Researcher: The target is isoform 4 of myoferlin, from Tetrapoda, possibly a single domain of it, and the design is a 63-residue minibinder.

Target sequence: MLRVIVESASNIPKTKFGKPDPIVSVIFKDEKKKTKKVDNELNPVWNEILEFDLRGIPLDFSSSLGIIVKDFETIGQNKLIGTATVALKDLTGDQSRSLPYKLISLLNEKGQDTGATIDLVIGYDPPSAPHPNDLSGPSVPGMGGKLTLLKAQPPPGGGC

Starting design: MSREELKKRFFRILNSILKALIIAQEDGDKKLTQALIALAIKHDDFFDENFYDEKEKKKKKSQ

A model of the two together, with the target as the first chain:
């Protein structure tokens, strides 16, 4: 399980209409999940939990979150406030971890720092379930022990 | 292709753009970083307009 707590953002720029109504989208693999909007806030607080099912696949060093913050518009497309990407490599491992990700800079469409930041807490519970069909993993201990520095042996063939 | 699978493929593409964005940022390639951010935003806007109706949440609940 990957749990993303979207805590708050700070210093969101004003719009021409005053204060935005910020919504956060979080992208992980083939999913996008969103917070509710917060009306008229330059320093919004969501404290929303967005959960992503790992489907038995642990995080790796290339794992990342995409963060897109938009101003909700009743008419037309929501307008970009800023975007960020978060590498998840510090959460990798075989133990459950929860780490704060504070003051993550939001960039505009030109890649410029907007001055706005977002605070997250990201929790990771590694998949711990063994293979149900892997009765003894190395059903052949010699195979599980791999090729000891012995000379190349014939393929073990169908002795099994 | 089901509409649900099409959404998943769309988000896989977005995720790939965002992963490339991380690499461009780490390399200090400002021009590529800007281009990838613009591409990611365009991609997400297209999705919201055509597949994931942001206004649907408003219509379905607030009324």
């Amino acid at each position: 399980m990957l749990r993303v707590i979207v805590e708050s953002a700070s210093n969101i720029p004003k719009t021409k209409f005053g204060k935005p109504d910020p919504i956060v989208s979080v992208i992980f693999k083939d999913e996008k999940k969103k917070t509710k909007k917060v009306d008229n806030e330059l320093n919004p607080v969501w404290n929303e939990i967005l959960e992503f099912d790992l489907r038995g696949i642990p995080l790796d060093f290339s794992s990342s979150l995409g963060i897109i913050v938009k101003d909700f518009e009743t008419i037309g497309q929501n307008k970009l406030i800023g975007t960020a990407t978060v590498a998840l490599k510090d959460l990798t491992g075989d133990q459950s971890r929860s780490l704060p990700y504070k003051l993550i800079s939001l960039l505009n469409e030109k890649g410029q720092d907007t001055g706005a930041t977002i605070d997250l807490v990201i929790g990771y519970d590694p998949p711990s379930a063994p293979h149900p069909n892997d009765l003894s993993g190395p059903s052949v201990p010699g195979m599980g022990g791999k090729l000891t520095l012995l000379k190349a042996q014939p393929p073990p063939g169908g002795g099994c | 292709m089901s509409r649900e699978e099409l959404k998943k493929r769309f988000f896989r593409i977005l995720n790939s753009i965002l992963k490339a964005l991380i690499i461009a940022q780490e390399d200090g390639d400002k021009k590529l970083t800007q281009a990838l951010i613009a591409l990611a935003i365009k991609h997400d806007d297209f999705f919201d307009e055509n597949f994931y109706d942001e206004k649907e949440k408003k219509k379905k609940k607030s009324q």

How does it sit?

Modeller: The structures and binding outcomes discussed here all come from computational prediction, and none is measured. Two binder helices lie against the target's strands and neighbouring loops. The first runs from target Asp30 past Ile27 to Thr85. The second sets Ile37 and Ile41 against a patch including target Ile68, Leu80 and Leu107, while its Asp44, Asp45 and Asp48 face target Lys32 and Lys70.

Researcher: The first trial is p.Tyr52Trp. What happens?

Modeller: Tyr52, on the second helix, has no lasting contact with the target. The predicted effect is neutral. Tryptophan finds no partner either, and the starting design remains the current lead.

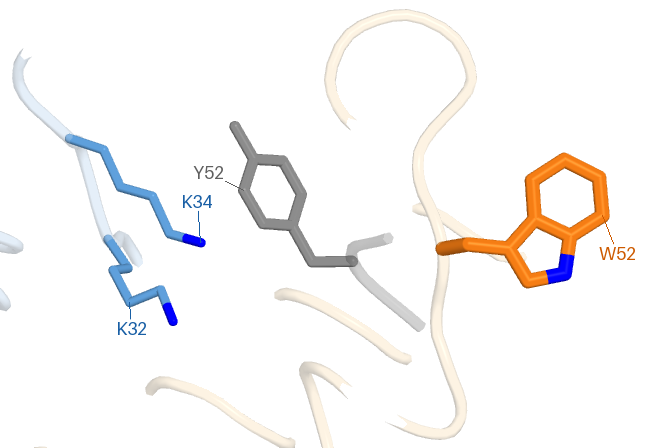
The p.Tyr52Trp site with target Lys32 and Lys34; close-ups show old side chains in gray, new ones in orange and target residues in blue. Only one of the repeated predictions is pictured each time, with dashes for its possible hydrogen bonds; the text follows the consensus of the predictions, so the two can differ.

Researcher: What about p.Phe11Asn, on the first helix?

Modeller: Phe11 lies against target Asp30, Glu31 and Lys32. The mutation is predicted to strengthen binding and becomes the current lead. Asparagine keeps Asp30 and Glu31, while binder Phe47 now meets Lys32. A smaller side chain may fit this charged edge better than a bulky ring.

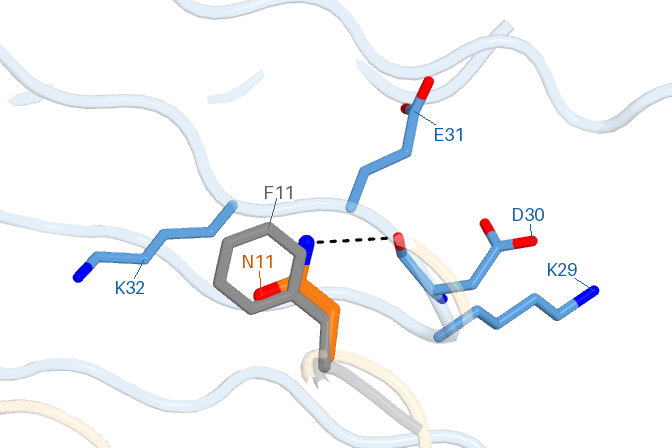
The p.Phe11Asn site with target Asp30, Glu31 and Lys32.

Researcher: Next come p.Lys60Arg, p.Lys61Leu and p.Gln63Asn, in the third helix and tail.

Modeller: None of the old residues holds the target steadily. Predicted binding is essentially unchanged, so these are dropped. Arg60 reaches target Phe72 and hydrogen-bonds to the backbone of Glu73 and Thr74, apparently to little benefit.

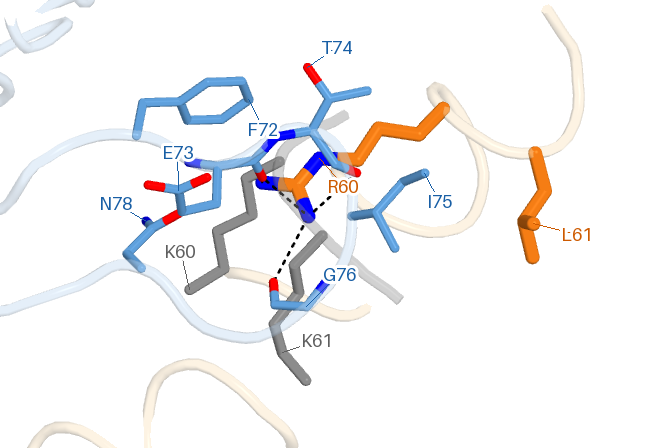
The p.Lys60Arg and p.Lys61Leu sites with target Phe72, Glu73 and Thr74, the old binder overlaid on the new pose.

Researcher: And nearby, p.Lys59Phe?

Modeller: Lys59 also lacks a stable partner. There is no predicted gain or loss, and the current lead stands. The ring settles against target Lys37 and Phe72, and binder Glu56 engages target Lys34 and Asn78, but again contacts from this helix seem to add little.

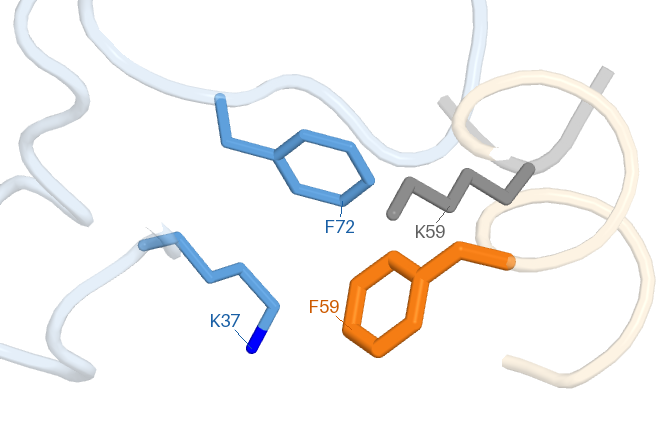
The p.Lys59Phe site with target Lys37 and Phe72.

Researcher: What do p.Asn11Gln, p.Arg12Asp and p.Asp48Glu do together?

Modeller: Asn11 touches target Asp30 and Glu31, Arg12 forms a salt bridge with Asp30, and Asp48 now bridges to target Lys32, Lys34 and Lys70. The result is a large predicted loss, and the set is discarded. Asp12 puts negative charge against Asp30, Glu48 misses Lys70, and binder Lys19 loses its hydrogen bond to the target Ser62 backbone. Repulsion could contribute, but no mutation is isolated.

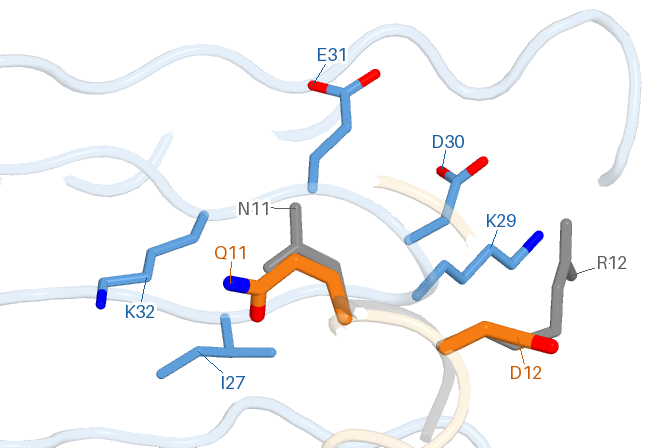
The p.Asn11Gln and p.Arg12Asp sites with target Asp30, Glu31 and Lys32.

Researcher: How about p.Ala38Leu, p.Asp44Met and p.Ser62Val?

Modeller: Ala38 grazes target Glu109, and the binder's Ser62 is unengaged. Asp44 pairs with target Lys32 and Lys70 and rests on Ile68. The trio is predicted to weaken binding sharply and is rejected. The binder has no reliable placement, so new contacts cannot be read. Removing the charge between the lysines is a plausible cause.

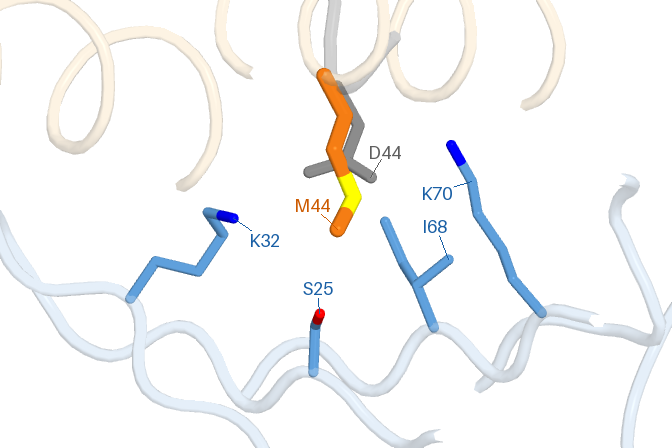
The p.Asp44Met site with target Lys32, Ile68 and Lys70.

Researcher: Then p.Leu14Pro, p.Glu26Lys, p.Phe47Tyr and p.Glu49Leu?

Modeller: Leu14 contacts target Ile27, Phe47 meets Lys32, and Glu49 hydrogen-bonds to Gln77; Glu26 has no regular partner. The predicted effect is strongly negative, so none is kept. How the binder would dock becomes uncertain. Proline lacks the backbone amide hydrogen a helix needs and may disrupt the first helix, though the other mutations could share responsibility.

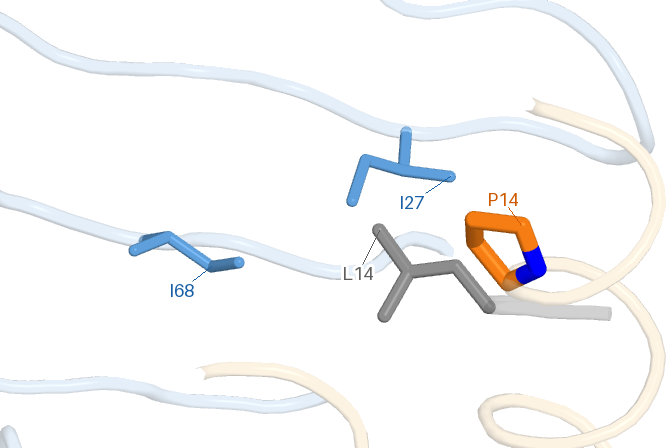
The p.Leu14Pro site with target Ile27 and Ile68.

Researcher: What follows from p.Lys8Arg, p.Ala38Ser, p.Ile41Val and p.Phe47Asp?

Modeller: Lys8 touches target Asp30, near the like-charged Arg55. On the second helix, Ala38 brushes target Glu109, Ile41 covers Ile68, Leu80 and Thr83, and Phe47 leans on Lys32. This is a predicted gain, and all four enter the current lead. Arg8 keeps the same neighbours, Ser38 is free, Val41 retains only Leu80, and Asp47 just reaches Lys32. Binder Leu14 gains target Ile68, and Tyr52 hydrogen-bonds to the Lys32 backbone. Smaller side chains may let the helices settle differently, but the credit belongs to the set.

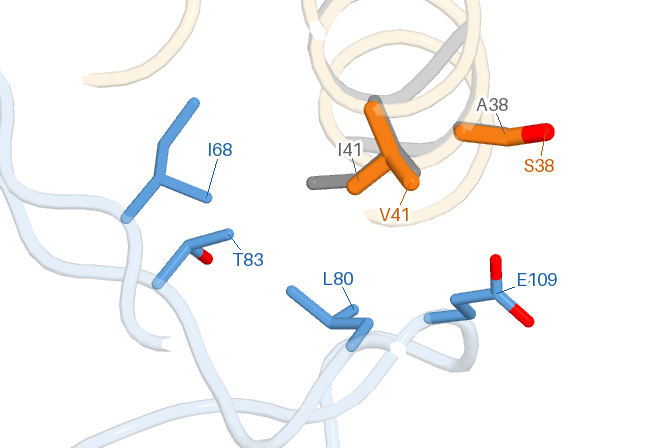
The p.Ile41Val and p.Ala38Ser sites with target Ile68, Leu80, Thr83 and Glu109.

Researcher: On the first helix, what about p.Asn15Ser, p.Leu18Met and p.Ile22Glu?

Modeller: Asn15 touches target Ile27 and Lys29, Leu18 spans Ile27, Gly66 and Thr85, and Ile22 meets Thr85. The predicted effect is positive, making this the current lead. Ser15 hydrogen-bonds to the target Lys29 backbone, and Glu22 to Ser64. Met18 lies over target Gly66 and Ile68, while binder Leu14 leaves Ile68. Polar partners flanking a flexible hydrophobic side chain may suit this surface, though their separate contributions are unknown.

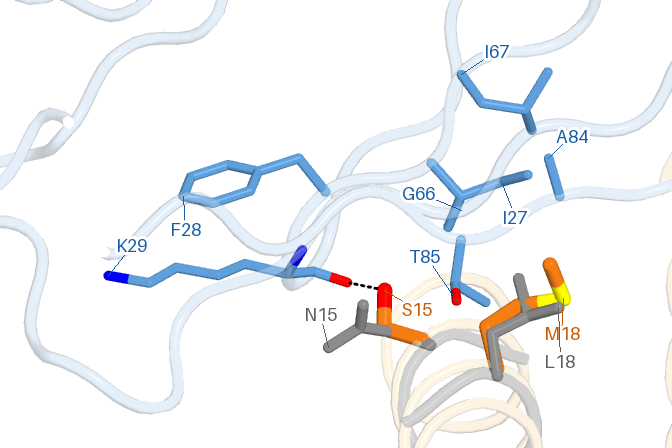
The p.Leu18Met and p.Asn15Ser sites with target Ile27, Lys29, Gly66 and Thr85.

Researcher: Next are p.Arg12Gln, p.Leu14Met, p.Lys19His and p.Glu49Phe.

Modeller: Arg12 pairs with target Asp30, Leu14 contacts Ile27, Lys19 bonds to the Ser62 backbone, and Glu49 skims Gln77. Together they are predicted to weaken binding greatly and are dropped. Met14 adds target Ile68, but Gln12 and His19 keep only faint contacts and Phe49 has none. The lost polar links may matter in combination.

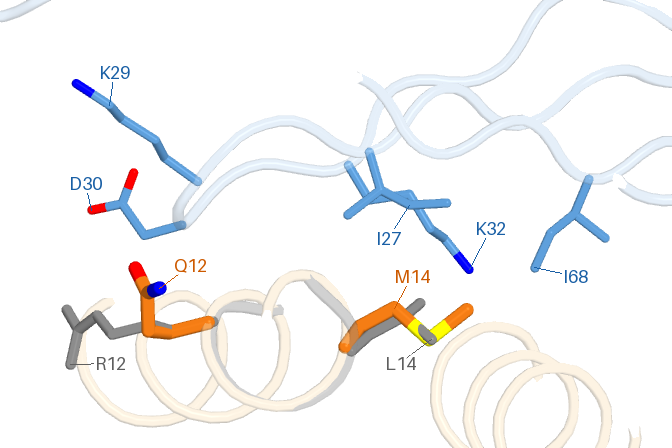
The p.Arg12Gln and p.Leu14Met sites with target Ile27, Asp30 and Ile68.

Researcher: And p.Gln34Lys alone?

Modeller: Gln34, on the second helix, lies along target Lys110. Predicted binding hardly moves, and glutamine stays. Lysine makes the same contact, perhaps because both flexible side chains can keep their charges apart.

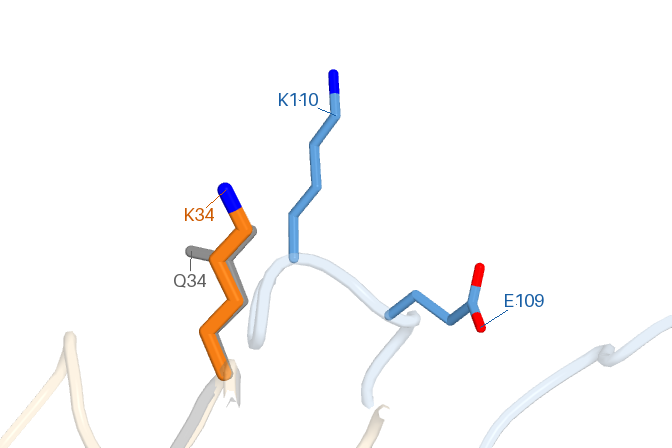
The p.Gln34Lys site with target Glu109 and Lys110.

Researcher: What of p.Asp44Arg, p.Asp45Gln, p.Glu56Tyr and p.Gln63Arg?

Modeller: Asp44 bridges target Lys32 and Lys70, while Asp45 pairs with Lys70 and touches Gln77. The other two have no persistent contacts. The predicted loss is large, and the current lead holds. No dependable bound arrangement emerges. Removing two negative charges and adding a positive one beside the target's lysines probably turns attraction into repulsion.

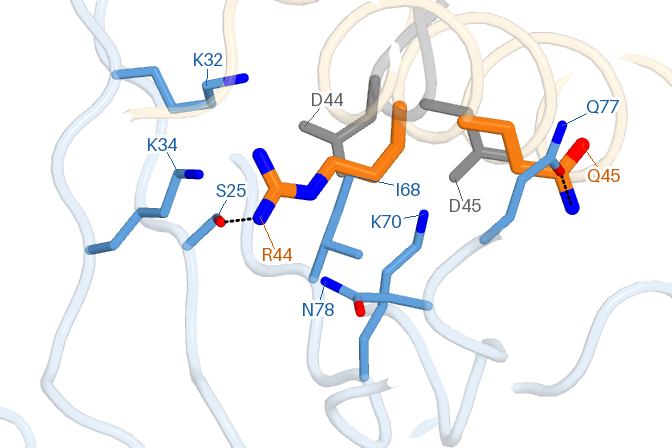
The p.Asp44Arg and p.Asp45Gln sites with target Lys32, Lys70 and Gln77.

Researcher: What does p.Lys7Asp do?

Modeller: Lys7, early in the first helix, makes no sustained target contact. The mutation is predicted to weaken binding and is not kept. Asp7 comes just within reach of target Asp30, and binder Tyr52 loses its hold on target Lys32. Like-charge repulsion is possible, but so faint a contact explains little.

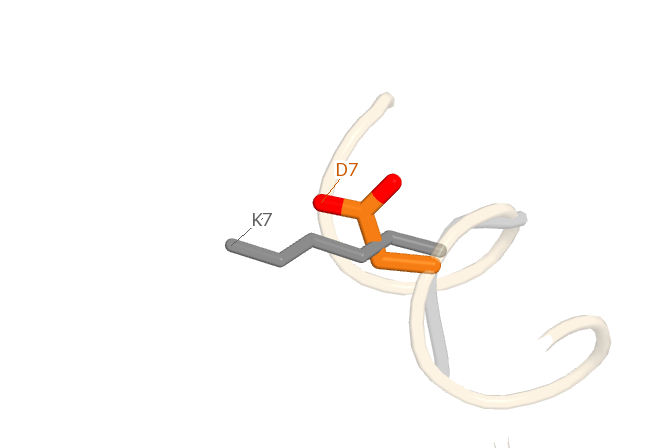
The p.Lys7Asp site, with no target residue near enough to draw.

Researcher: Back at position 11, what about p.Asn11Leu?

Modeller: Asn11 now hydrogen-bonds to the target Asp30 backbone and touches Glu31. The predicted effect is negligible, so asparagine stays. Leucine contacts both and Lys32 too. Binder Asp47 gains a salt bridge to Lys32, while Tyr52 loses its hydrogen bond there. Modest size may therefore matter more than polarity at position 11.

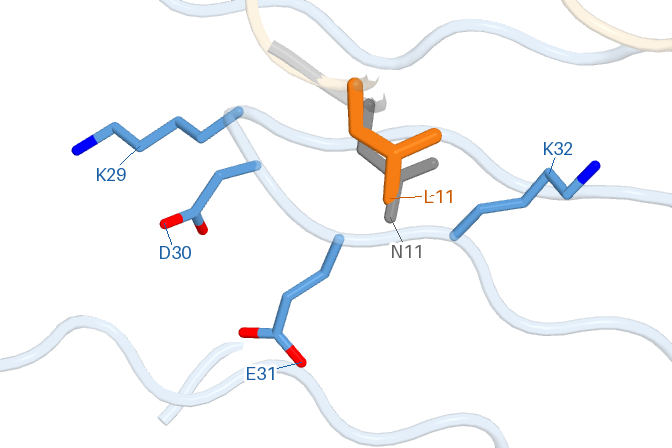
The p.Asn11Leu site with target Asp30, Glu31 and Lys32.

Researcher: How do p.Met18Asn, p.Gln34Asn, p.Asp45Asn and p.Asp48Glu fare?

Modeller: Met18 covers target Gly66 and Ile68, Gln34 meets Lys110, Asp45 pairs with Lys70, and Asp48 with Lys32 and Lys34. A large predicted loss rules the set out. Asn18 gives up Ile68, Asn45 keeps only a hydrogen bond in place of its salt bridge, and Glu48 switches to target Lys70 and Asn78. Asn34 adds backbone hydrogen bonds to target Lys110 and Gly111, but these seemingly cannot offset the lost hydrophobic cover and charge pairing.

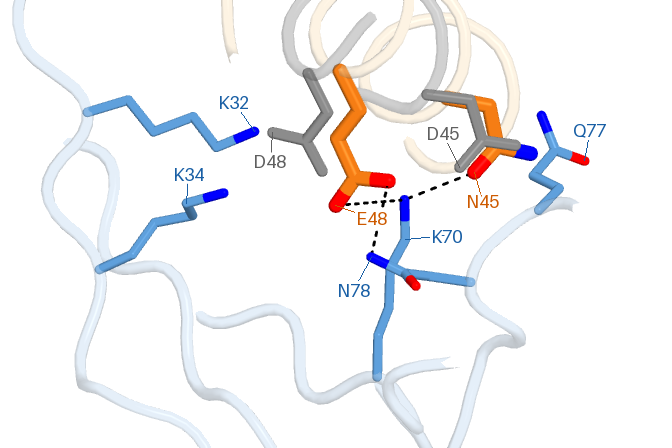
The p.Asp48Glu and p.Asp45Asn sites with target Lys32, Lys34, Lys70 and Asn78.

Researcher: And p.His43Ile, on the second helix?

Modeller: His43 has no steady partner on the target. Predicted binding stays level, and the mutation is left out. Isoleucine makes no contact either. Binder Asp47 pairs with target Lys32, without evident benefit.

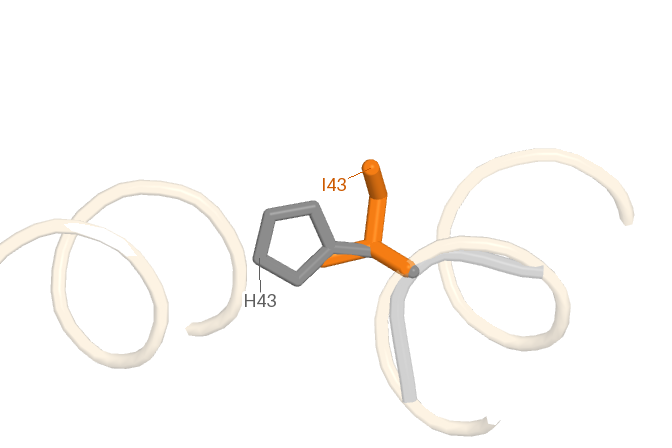
The p.His43Ile site, with no target residue close enough to show.

Researcher: What about p.Gln25His, on the first helix?

Modeller: Gln25 lightly brushes target Thr85 and Leu107. This gives neither a predicted gain nor a loss, so glutamine remains. Histidine sits more firmly against Leu107, but this edge contact seems to count for little.

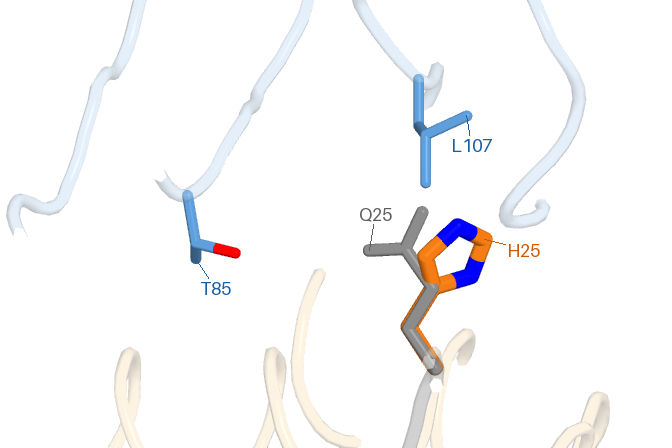
The p.Gln25His site with target Thr85 and Leu107.

Researcher: What happens with p.Arg12Ser?

Modeller: Arg12 carries the salt bridge to target Asp30. The predicted effect is neutral, and the current lead is retained. Serine only grazes target Lys29 and Asp30, so the bridge appears dispensable. Its removal alone is unlikely to explain the earlier losses involving this position.

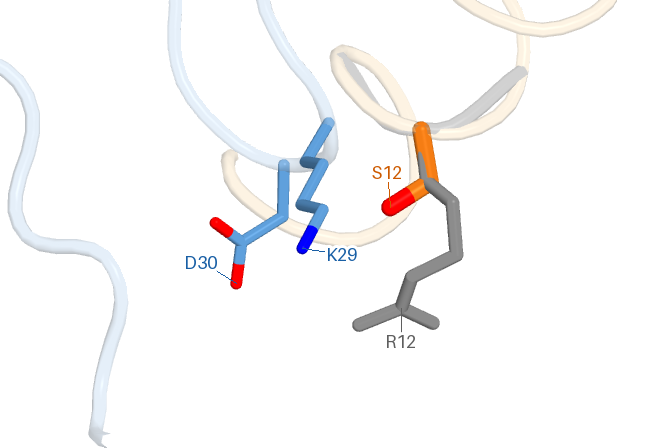
The p.Arg12Ser site with target Lys29 and Asp30.

Researcher: And p.Asp45Ala?

Modeller: Asp45 pairs with target Lys70 and lies against Gln77. The mutation is predicted to weaken binding and is rejected. Alanine reaches neither, and binder Tyr52 leaves target Lys32, although Asp47 pairs with it. This single change suggests that the aspartate helps anchor the second helix.

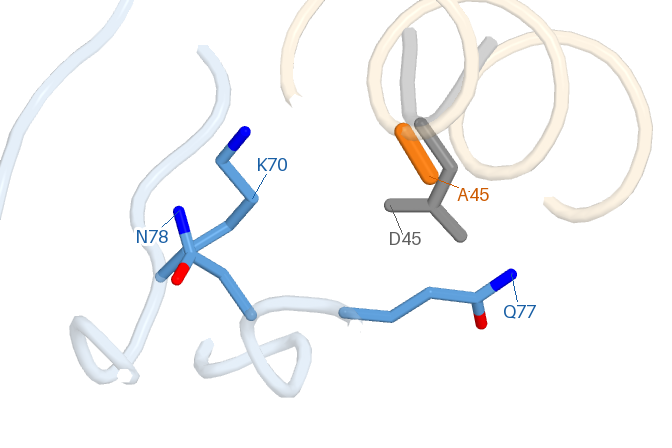
The p.Asp45Ala site with target Lys70, Gln77 and Asn78.

Researcher: Which design comes out best overall?

Modeller: The one carrying p.Phe11Asn, then p.Lys8Arg, p.Ala38Ser, p.Ile41Val and p.Phe47Asp, then p.Asn15Ser, p.Leu18Met and p.Ile22Glu. It shows a large predicted gain over the start, with a confidently modelled interface.

Final design: MSREELKRRFNRILSSIMKALEIAQEDGDKKLTQALISLAVKHDDFDDENFYDEKEKKKKKSQ

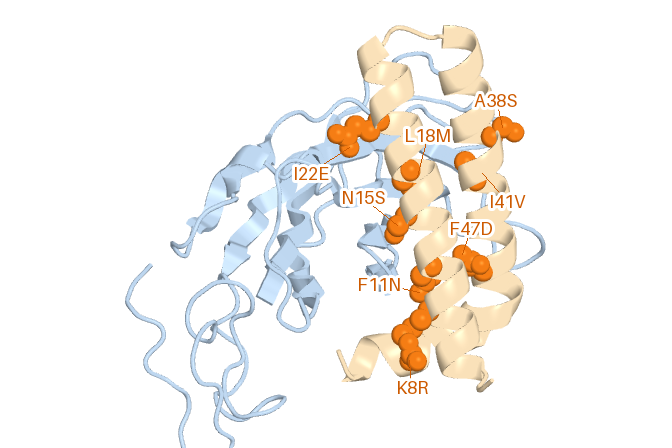
The whole final complex, with the target pale blue, the binder pale orange and side chains that differ from the start as orange spheres.

Researcher: So what does this target want from a binder?

Modeller: The predictions favor aspartates at binder positions 44, 45 and 48, facing target Lys32, Lys34 and Lys70. Only Asp45 has support from a single mutation; the others rest on combined changes.

Beside them, the favored design has hydrophobic side chains: Leu14 on target Ile27, Met18 over Gly66 and Ile68, Leu21 on Thr85, Ile37 on Leu107 and Val41 on Leu80. Around these, Ser15, Lys19 and Glu22 hydrogen-bond to target Lys29, Ser62 and Ser64, and Tyr52 to the Lys32 backbone. Position 11 does better with asparagine or leucine than with phenylalanine.

Positions 12, 25, 34 and 43 tolerate the single substitutions tried, and extra contacts from the third helix bring no predicted gain. The predictions argue against aspartate at position 7 and against removing the acidic charges facing the target's lysines. More tentatively, they also disfavor lengthening Asp48 to glutamate, making position 18 polar, or putting proline in the first helix.